Mutating an antibody against a bacterial LprI-like domain

The surface this antibody Fv covers is almost entirely helical, a mix of charged side chains and exposed aromatic and aliphatic ones. It belongs to a bacterial lysozyme inhibitor LprI-like N-terminal domain-containing protein. All the structures and binding effects described here are computed, and none has been measured.

Target sequence: MSSFRHVVIAGLMAAIVQPVLAADEGLSQTFATCMDQAGGVTPSMVECMNAETERQDVRLNKTYKDIMAGLSPERKKQLQEAQRLWLKYRKANCDFYYDPDGGTIARVSANDCFMSATAARAKELEAFKQQE

Starting design: VH: EVQLQESGPSLVKPSQTLSLTCSVTGDLFPFENWSWIRKFPGNKLEYMGYIDFDDETLYHPSLKSRISITRDTSKNQYYLQLNSVTTEDTATYYCASDERGVWGAGTTVTVSS VL: DIVLTQSPATLSVTPGDSVSLSCRASQSVSDDLHWYQQKSHESPRLLIKYASIRASGIPSRFSGSGSGTDFTLSINSVETEDFGMYFCQQSRSDLLTFGGGTKLEIK

Computed backbone of the complex, before any changes:
Amino acid sequence: MSSFRHVVIAGLMAAIVQPVLAADEGLSQTFATCMDQAGGVTPSMVECMNAETERQDVRLNKTYKDIMAGLSPERKKQLQEAQRLWLKYRKANCDFYYDPDGGTIARVSANDCFMSATAARAKELEAFKQQE
Amino acid sequence: EVQLQESGPSLVKPSQTLSLTCSVTGDLFPFENWSWIRKFPGNKLEYMGYIDFDDETLYHPSLKSRISITRDTSKNQYYLQLNSVTTEDTATYYCASDERGVWGAGTTVTVSS
Amino acid sequence: DIVLTQSPATLSVTPGDSVSLSCRASQSVSDDLHWYQQKSHESPRLLIKYASIRASGIPSRFSGSGSGTDFTLSINSVETEDFGMYFCQQSRSDLLTFGGGTKLEIK
Repeated sequence: MSSFRHVVIAGLMAAIVQPVLAADEGLSQTFATCMDQAGGVTPSMVECMNAETERQDVRLNKTYKDIMAGLSPERKKQLQEAQRLWLKYRKANCDFYYDPDGGTIARVSANDCFMSATAARAKELEAFKQQE
Repeated sequence: EVQLQESGPSLVKPSQTLSLTCSVTGDLFPFENWSWIRKFPGNKLEYMGYIDFDDETLYHPSLKSRISITRDTSKNQYYLQLNSVTTEDTATYYCASDERGVWGAGTTVTVSS
Repeated sequence: DIVLTQSPATLSVTPGDSVSLSCRASQSVSDDLHWYQQKSHESPRLLIKYASIRASGIPSRFSGSGSGTDFTLSINSVETEDFGMYFCQQSRSDLLTFGGGTKLEIK
């Protein structure tokens, strides 16, 4: 349901989906290999991005649980509220990327949005865990 | 992996309340829509409703006056209550994670006097 | 309610045949259309999500296509384990709905 949205622009913005972004956000080598094998074919790229979003969801969920286990009740409520709002934001923002007039490129942009946002949030929570 | 298991009575008398429990185990994603779906004799599927991560519910309009879906996050369980059942409520009841597309094994409930 | 109409109701084939199953929505669901397989005495298994994305572990002989109102599930070279019921489901509306199903049976 919430991971369902799609957005525009692929192929012409190669730097946006390149390994440098993967290293910064902690995208997997599996994703990089998958995208190389996709060869710019939109359905294959979308499959790669969806699979990586699932891996990043696991990463995010694990870190969230680890942080929650160490927080006081009030801090748990604060983090839970922040995460609820973030989930709603991710859905709304990435749904915006799915331009109904954008054709198959809209699917790539939306899936890239979900993948990148999830990885960035996981990285953000990992940084918080290390400071605590 | 996430796993769902339904539990509850297999036989309920007309006019009584059907109460089912869905127990969730495995790698939980805490921000799921948790739903109940039933399959009638003849293989027709009906989405009964969900409860989301903010405890907001949505119910099928035909069930709205009789259905309640609730949850207990501390137990990783969510519940179905269907009031005033009739023989037309005889079905296999499934709980499901809508986002992952994963269903429980199902529990068959017969409504008979 | 968004009505999903599946056709044919029953499809009889020999293993090795390639087949296509149809799902038509009463209004556009964009690509919010998913396909499930259900074998006798089993829970439904997600095959295809968002019209065209294979779920994890699903063999490549399964593929999905379509957008808007017309969707197709294709099985290239049917295997004996593929016989059973196939349902489409839409998630464009918060009230999810299912098609009536297509029974894939051995000829």

Numbering runs sequentially along each chain. Binder residues carry a VH or VL label, and unlabelled residues are the target's. At the start, CDR-H1 lies against N61, Y64, K65, Q83 and L87, while CDR-H2 meets R84. CDR-L1 reaches R107, and CDR-L2 and the framework beside it cover V46, E47, N50 and E54. Each design is made from, and compared with, the best one so far, called the template.

1. Q: Is the VH F31V/F53G/E99D variant predicted to bind more strongly or more weakly? A: More weakly, and it cannot be placed on the target with confidence. In the template, VH F31 rests against Y64, Q83 and L87, VH F53 rests against R84, and VH E99 in CDR-H3 has no consistent partner. Removing both aromatic rings plausibly strips away too much contact surface, though no single mutation can be blamed. The template stays.

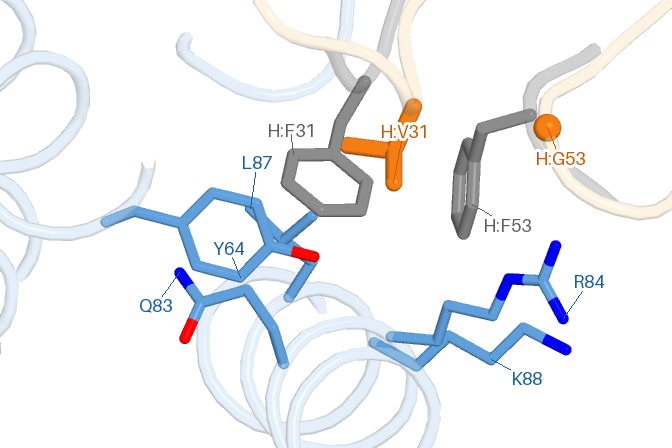
VH F31V/F53G, overlaid on the template's pose near Y64, Q83, R84 and L87, with old side chains gray, new ones orange and target residues blue. Here and below, any dashes link polar atoms that lie close in one sampled model; the text follows the consensus of the predictions, so the two can differ.

2. Q: Does VL Y50M, in CDR-L2, leave predicted binding unchanged? A: Yes, roughly. The tyrosine has no stable contact, whereas the methionine leans on N50. However, the pose shifts and VL R54 loses its salt bridge to E47, so gain and loss may cancel. The tyrosine is kept.

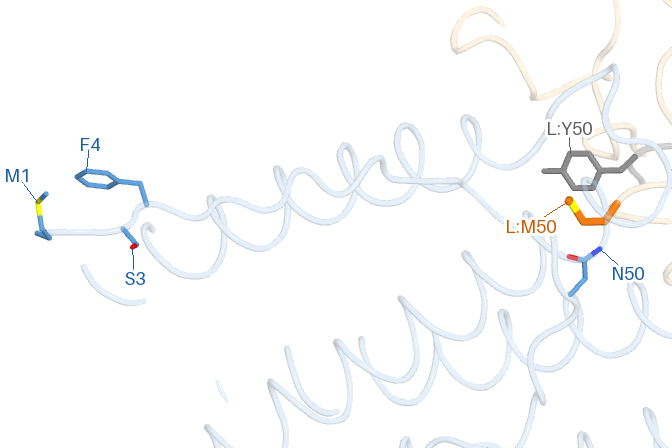
VL Y50M with the target's N50, M1, S3 and F4.

3. Q: Does VH F53L improve the modelled fit to the target? A: No, predicted binding worsens, and no reliable pose emerges. Leucine is still hydrophobic but lacks the flat ring that lies on R84. Aromatic faces pair well with arginine, so this lone change suggests that the ring itself matters. The mutation is dropped.

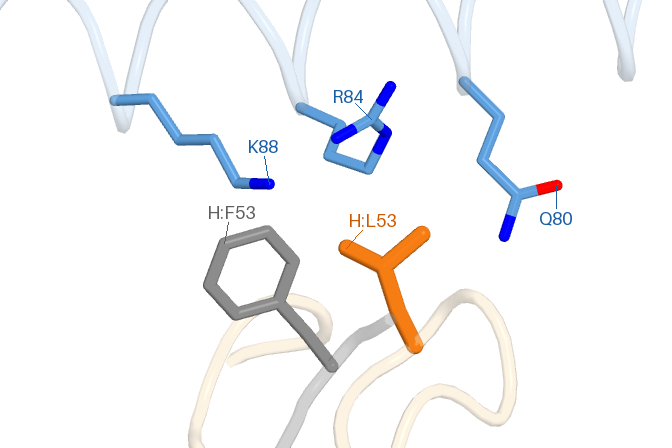
VH F53L beside Q80, R84 and K88.

4. Q: Would VH F53K be a gain or a loss for predicted binding? A: A loss, again with an uncertain pose. Lysine gives up the ring on R84 and would bring a positive charge toward that arginine. Since neutral leucine also fares worse, the missing ring may be explanation enough. VH F53 stays.

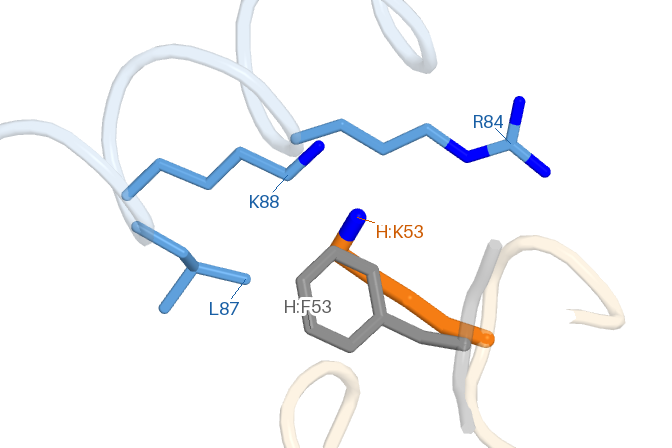
VH F53K, overlaid on the template's pose, near R84, L87 and K88.

5. Q: How would predicted binding shift if the binder took on VH L28R and VL I53Y? A: It would likely weaken, and the complex is no longer confidently modelled. In the template, VH L28 hydrogen-bonds to K65 through its backbone, and VL I53 sits against V46 and N50. Arginine might be repelled by K65, or tyrosine might be too bulky, but without a dependable pose these are guesses. Neither is kept.

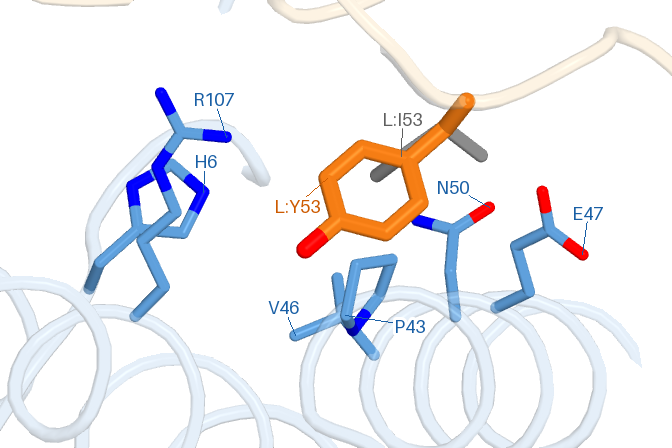
VL I53Y, overlaid on the template's pose, near V46, E47 and N50.

6. Q: Which word suits the predicted binding of VH F29L/P30A, stronger or weaker? A: Stronger. In CDR-H1, VH L29 touches N61 just as the phenylalanine does. The proline lies against N61 and Y64, while the alanine replacing it lies against Y64 and K65 and forms a backbone hydrogen bond to N61. Unlike proline, alanine has a backbone NH and leaves the loop freer to settle, which may help, although the mutations are not tested separately. This design becomes the template.

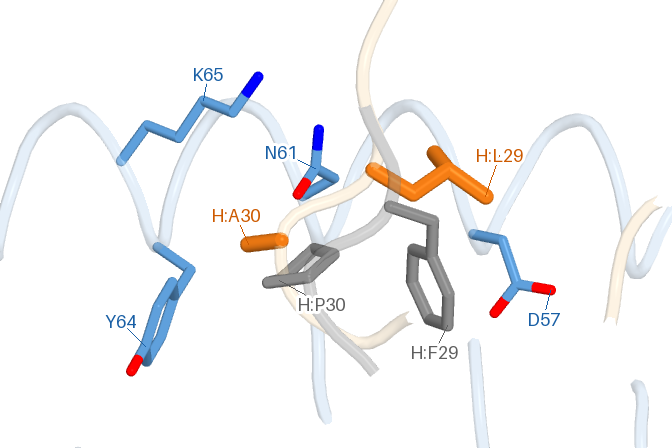
VH F29L/P30A with D57, N61, Y64 and K65.

7. Q: Does VL S30L, in CDR-L1, leave predicted binding where it is? A: No, it goes up a great deal. Serine touches only Y98, whereas leucine spans Y98 and D95, probably covering more of the exposed tyrosine ring with nonpolar surface. The surroundings adjust too. VL Y50 gains a backbone hydrogen bond to R107 and VL G66 loses one, while VL I53 parts from V46 and VL R54 from E47. That salt bridge to E47 thus seems dispensable. The leucine joins the template.

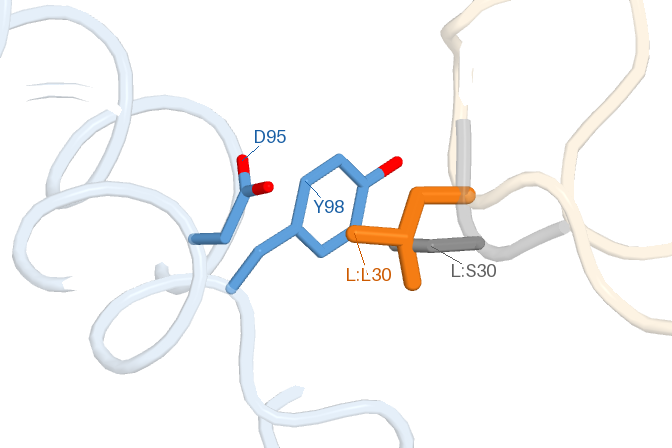
VL S30L next to D95 and Y98.

8. Q: Does VL S52K, in CDR-L2, improve complementarity in the model? A: No, predicted binding worsens sharply. The serine hydrogen-bonds to R107. Lysine presses against that arginine instead, putting like charges together, and the backbone bond from VL Y50 to R107 disappears as well. Repulsion and lost hydrogen bonding probably outweigh a new contact between VH F53 and Q80. The template is unchanged.

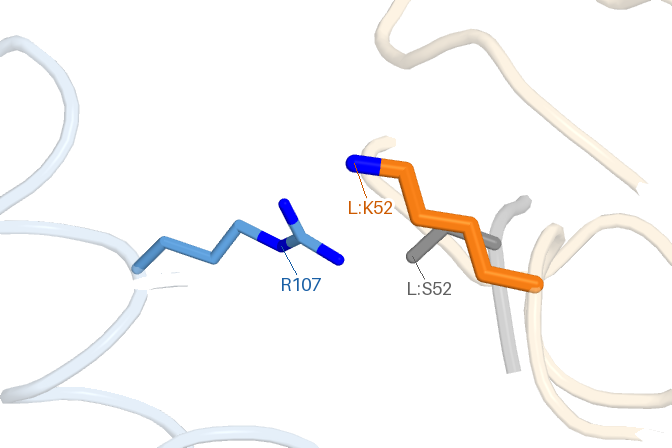
VL S52K beside R107.

9. Q: Would the framework mutation VL K49N be a predicted gain or loss? A: A loss. The lysine forms a salt bridge with E54 and a hydrogen bond with N50, while asparagine holds no lasting contact. It is uncharged and presumably too short to reach. The lysine is retained.

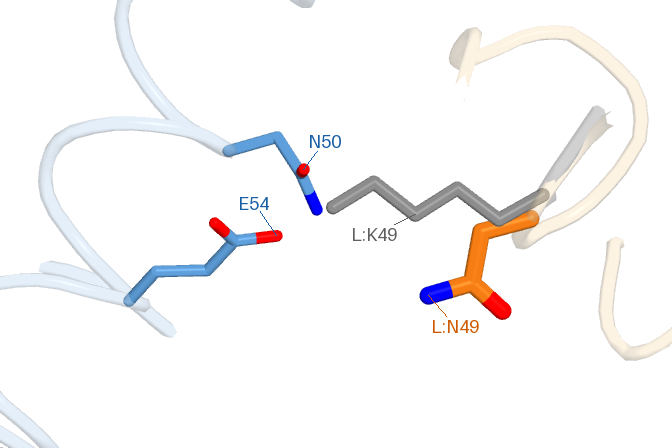
VL K49N with N50 and E54.

10. Q: How would modelled binding move with VL K49G? A: It would likely weaken greatly. Glycine also gives up E54 and N50, and this time the neighbouring VL Y50 loses its backbone bond to R107. Removing the side chain altogether may loosen the start of CDR-L2, which would account for a steeper fall than with asparagine. VL K49 stays.

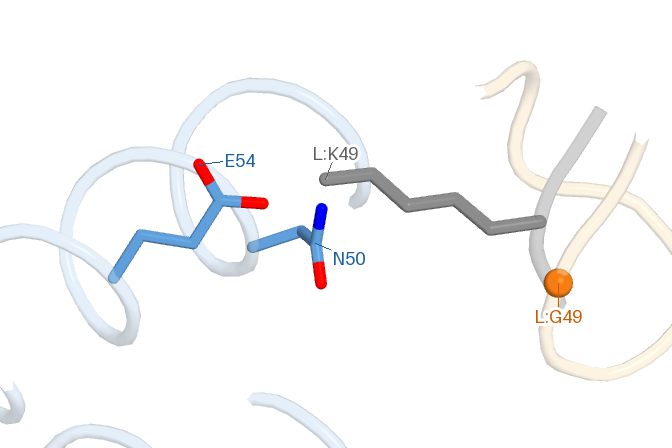
VL K49G with N50 and E54.

11. Q: Is VL D32Y, in CDR-L1, expected to bind more strongly or more weakly? A: More strongly. The aspartate has a salt bridge to K91 but sits close to the like charge of D95. Tyrosine hydrogen-bonds to D95 and lays its ring against D95 and F114. Meanwhile VL R92 trades its salt bridge to D95 and its unfavourable approach to K91 for a backbone hydrogen bond to K91. Where opposite target charges lie side by side, a neutral group that can both pack and hydrogen-bond seems to suit. This is the new template.

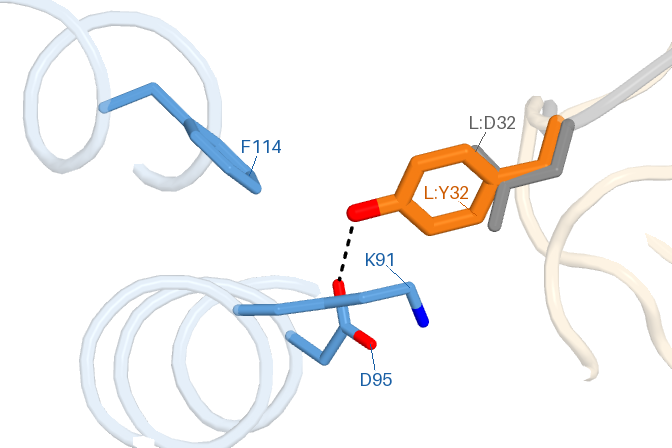
VL D32Y among K91, D95 and F114.

12. Q: Does VH L28V/F53V/D54H leave computed binding unchanged? A: No, it goes down. VH V28 preserves the backbone bond to K65, which needs no particular side chain. VH F53 covers Q83, R84 and L87 in this template, and valine keeps none of that. VH H54 touches Q80 but lacks the aspartate's packing and salt bridge with R84. Losing hold of R84 is the likely cause, though the mutations cannot be weighed individually. All are discarded.

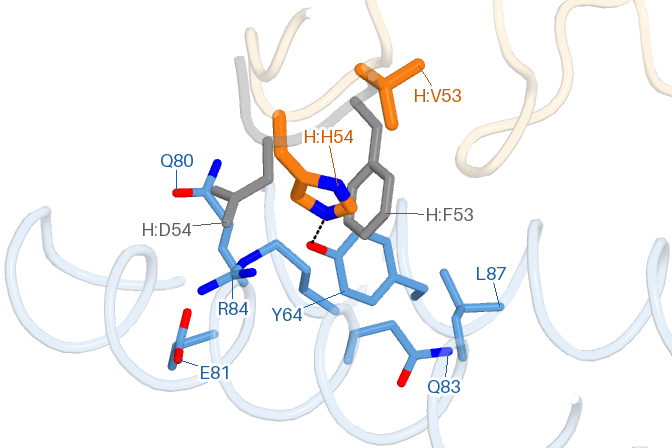
VH F53V/D54H near Q80, Q83, R84 and L87.

13. Q: Does VL S52T/I53T improve the predicted fit? A: No, modelled binding worsens. VL T52 keeps the hydrogen bond to R107 and adds some packing there. VL T53 exchanges the isoleucine's packing on E47 and N50 for a hydrogen bond to N50, and VL K49 loses its own bond to N50. VL D31 gains one to N111. The loss of nonpolar contact at VL 53 is the likelier culprit, but it is not isolated. The template stands.

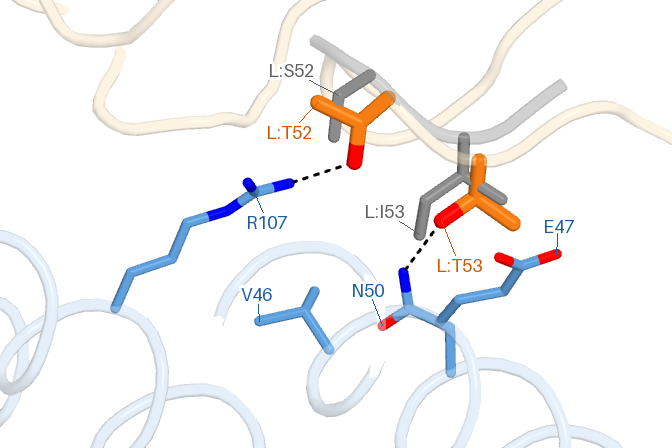
VL S52T/I53T with V46, E47, N50 and R107.

14. Q: Would VH E99K with VL D31F/S52T be a gain or a loss in predicted binding? A: A gain. VH E99 has no regular partner, whereas lysine forms a salt bridge with D57, despite coming near the positive R90. VL D31 touches Y98 and pairs with R107; phenylalanine gives up that salt bridge but lies against Y98, R107 and A110. VL T52 maintains the serine's hydrogen bond to R107. In addition, VL I53 regains V46 and framework VL S67 hydrogen-bonds to Y98. The new charge pair and broader packing are both plausible contributors, and the credit cannot be divided. All three mutations enter the template.

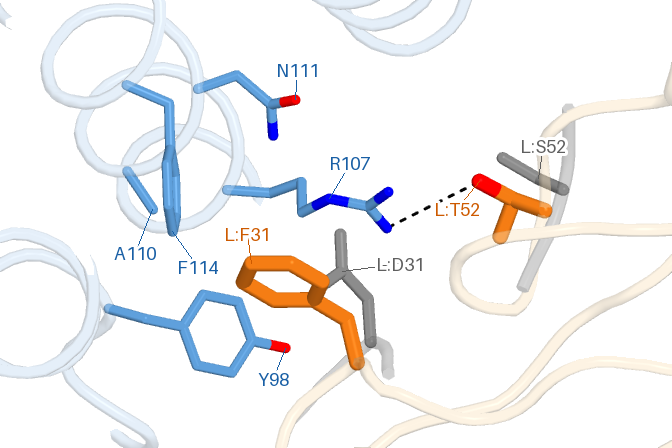
VL D31F/S52T with Y98, R107, A110, N111 and F114.

15. Q: How would predicted binding shift with VH E56H, in CDR-H2? A: It would probably not shift. Glutamate only grazes R84, while histidine lies against it and forms a hydrogen bond. The contacts do not explain why this brings no benefit. The glutamate is kept.

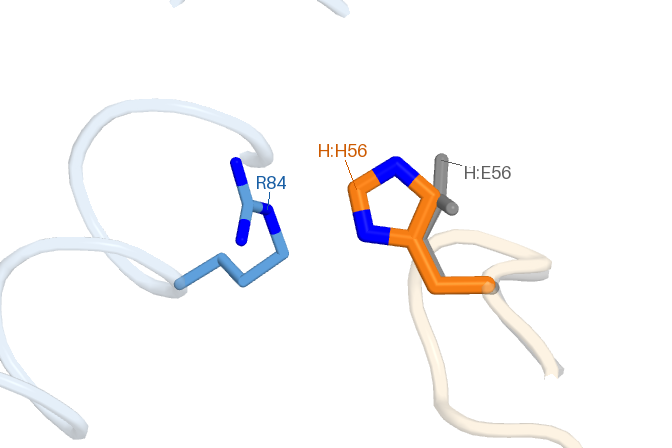
VH E56H beside R84.

16. Q: Is the predicted binding of VL R92E, in CDR-L3, stronger or weaker? A: Neither; it is about equal. The arginine's backbone hydrogen bond to K91 gives way to a salt bridge with K91, but the glutamate also comes close to D95. Attraction and repulsion probably offset each other. The template keeps its arginine.

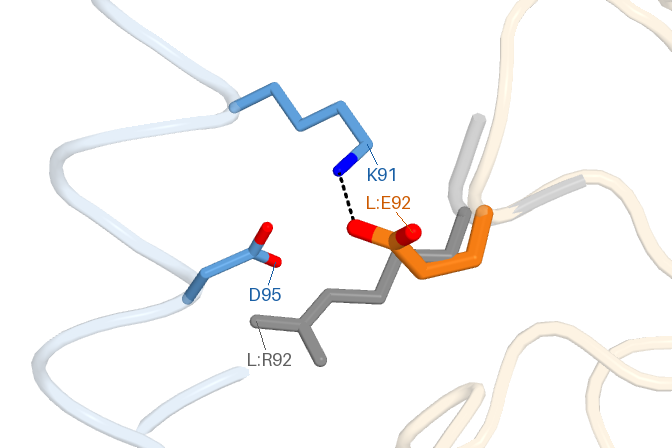
VL R92E with K91 and D95.

17. Q: Does VH A30S with VL F31W/Y32F leave modelled binding unchanged? A: No, it goes down. VH S30 hydrogen-bonds to N61 through backbone and side chain but loses the alanine's packing on N61, Y64 and K65. VL W31 keeps the phenylalanine's contacts and extends to F114. VL F32 lies on D95 and F114, without the tyrosine's contact with K91 or its hydroxyl bond to D95. The bonds from VL T52 to R107 and VL R92 to K91 also vanish, as does the contact of VL I53 with V46. The larger tryptophan may nudge its neighbours, but any of the mutations could be responsible. None is adopted.

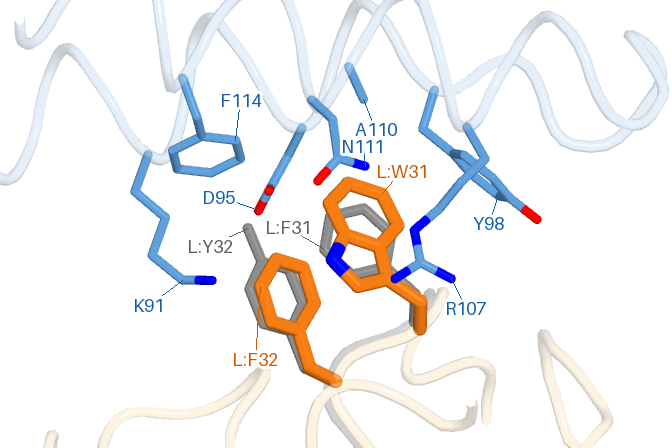
VL F31W/Y32F with K91, D95, Y98, R107, A110 and F114.

The best design overall is design 14, carrying VH F29L/P30A/E99K and VL S30L/D31F/D32Y/S52T. Its interface is confidently modelled, and its predicted binding is far better than that of the starting design.

Final design: VH: EVQLQESGPSLVKPSQTLSLTCSVTGDLLAFENWSWIRKFPGNKLEYMGYIDFDDETLYHPSLKSRISITRDTSKNQYYLQLNSVTTEDTATYYCASDKRGVWGAGTTVTVSS VL: DIVLTQSPATLSVTPGDSVSLSCRASQSVLFYLHWYQQKSHESPRLLIKYATIRASGIPSRFSGSGSGTDFTLSINSVETEDFGMYFCQQSRSDLLTFGGGTKLEIK

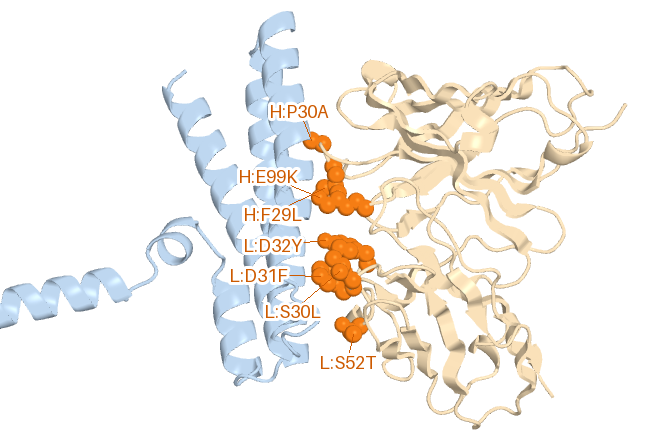
The whole final complex, with the target pale blue, the binder pale orange and the side chains that differ from the start as orange spheres.

What does this target want from a binder? The predictions favor broad nonpolar and aromatic cover from CDR-L1: leucine at VL 30 over D95 and Y98, and tyrosine at VL 32, packing beside K91 and hydrogen-bonding to D95. Phenylalanine at VL 31 fits against Y98, R107 and A110, though it is supported only in combination. Nearby, they favor lysine at VL 49 for E54, a small hydroxyl side chain at VL 52 for R107 and, less certainly, isoleucine at VL 53 over V46, E47 and N50.

On the VH side, the clearest preference is for phenylalanine at VH 53 against R84. Evidence from combined mutations also supports aspartate at VH 54 for that arginine, phenylalanine at VH 31 against Y64, Q83 and L87, leucine and alanine at VH 29 and 30 near N61, and lysine at VH 99 for D57.

The predictions argue against removing the ring at VH 53, shortening VL K49, or placing a positive charge at VL 52 next to R107. They show no benefit from reversing the charge at VL 92, between K91 and D95, or from adding contact with R84 at VH 56.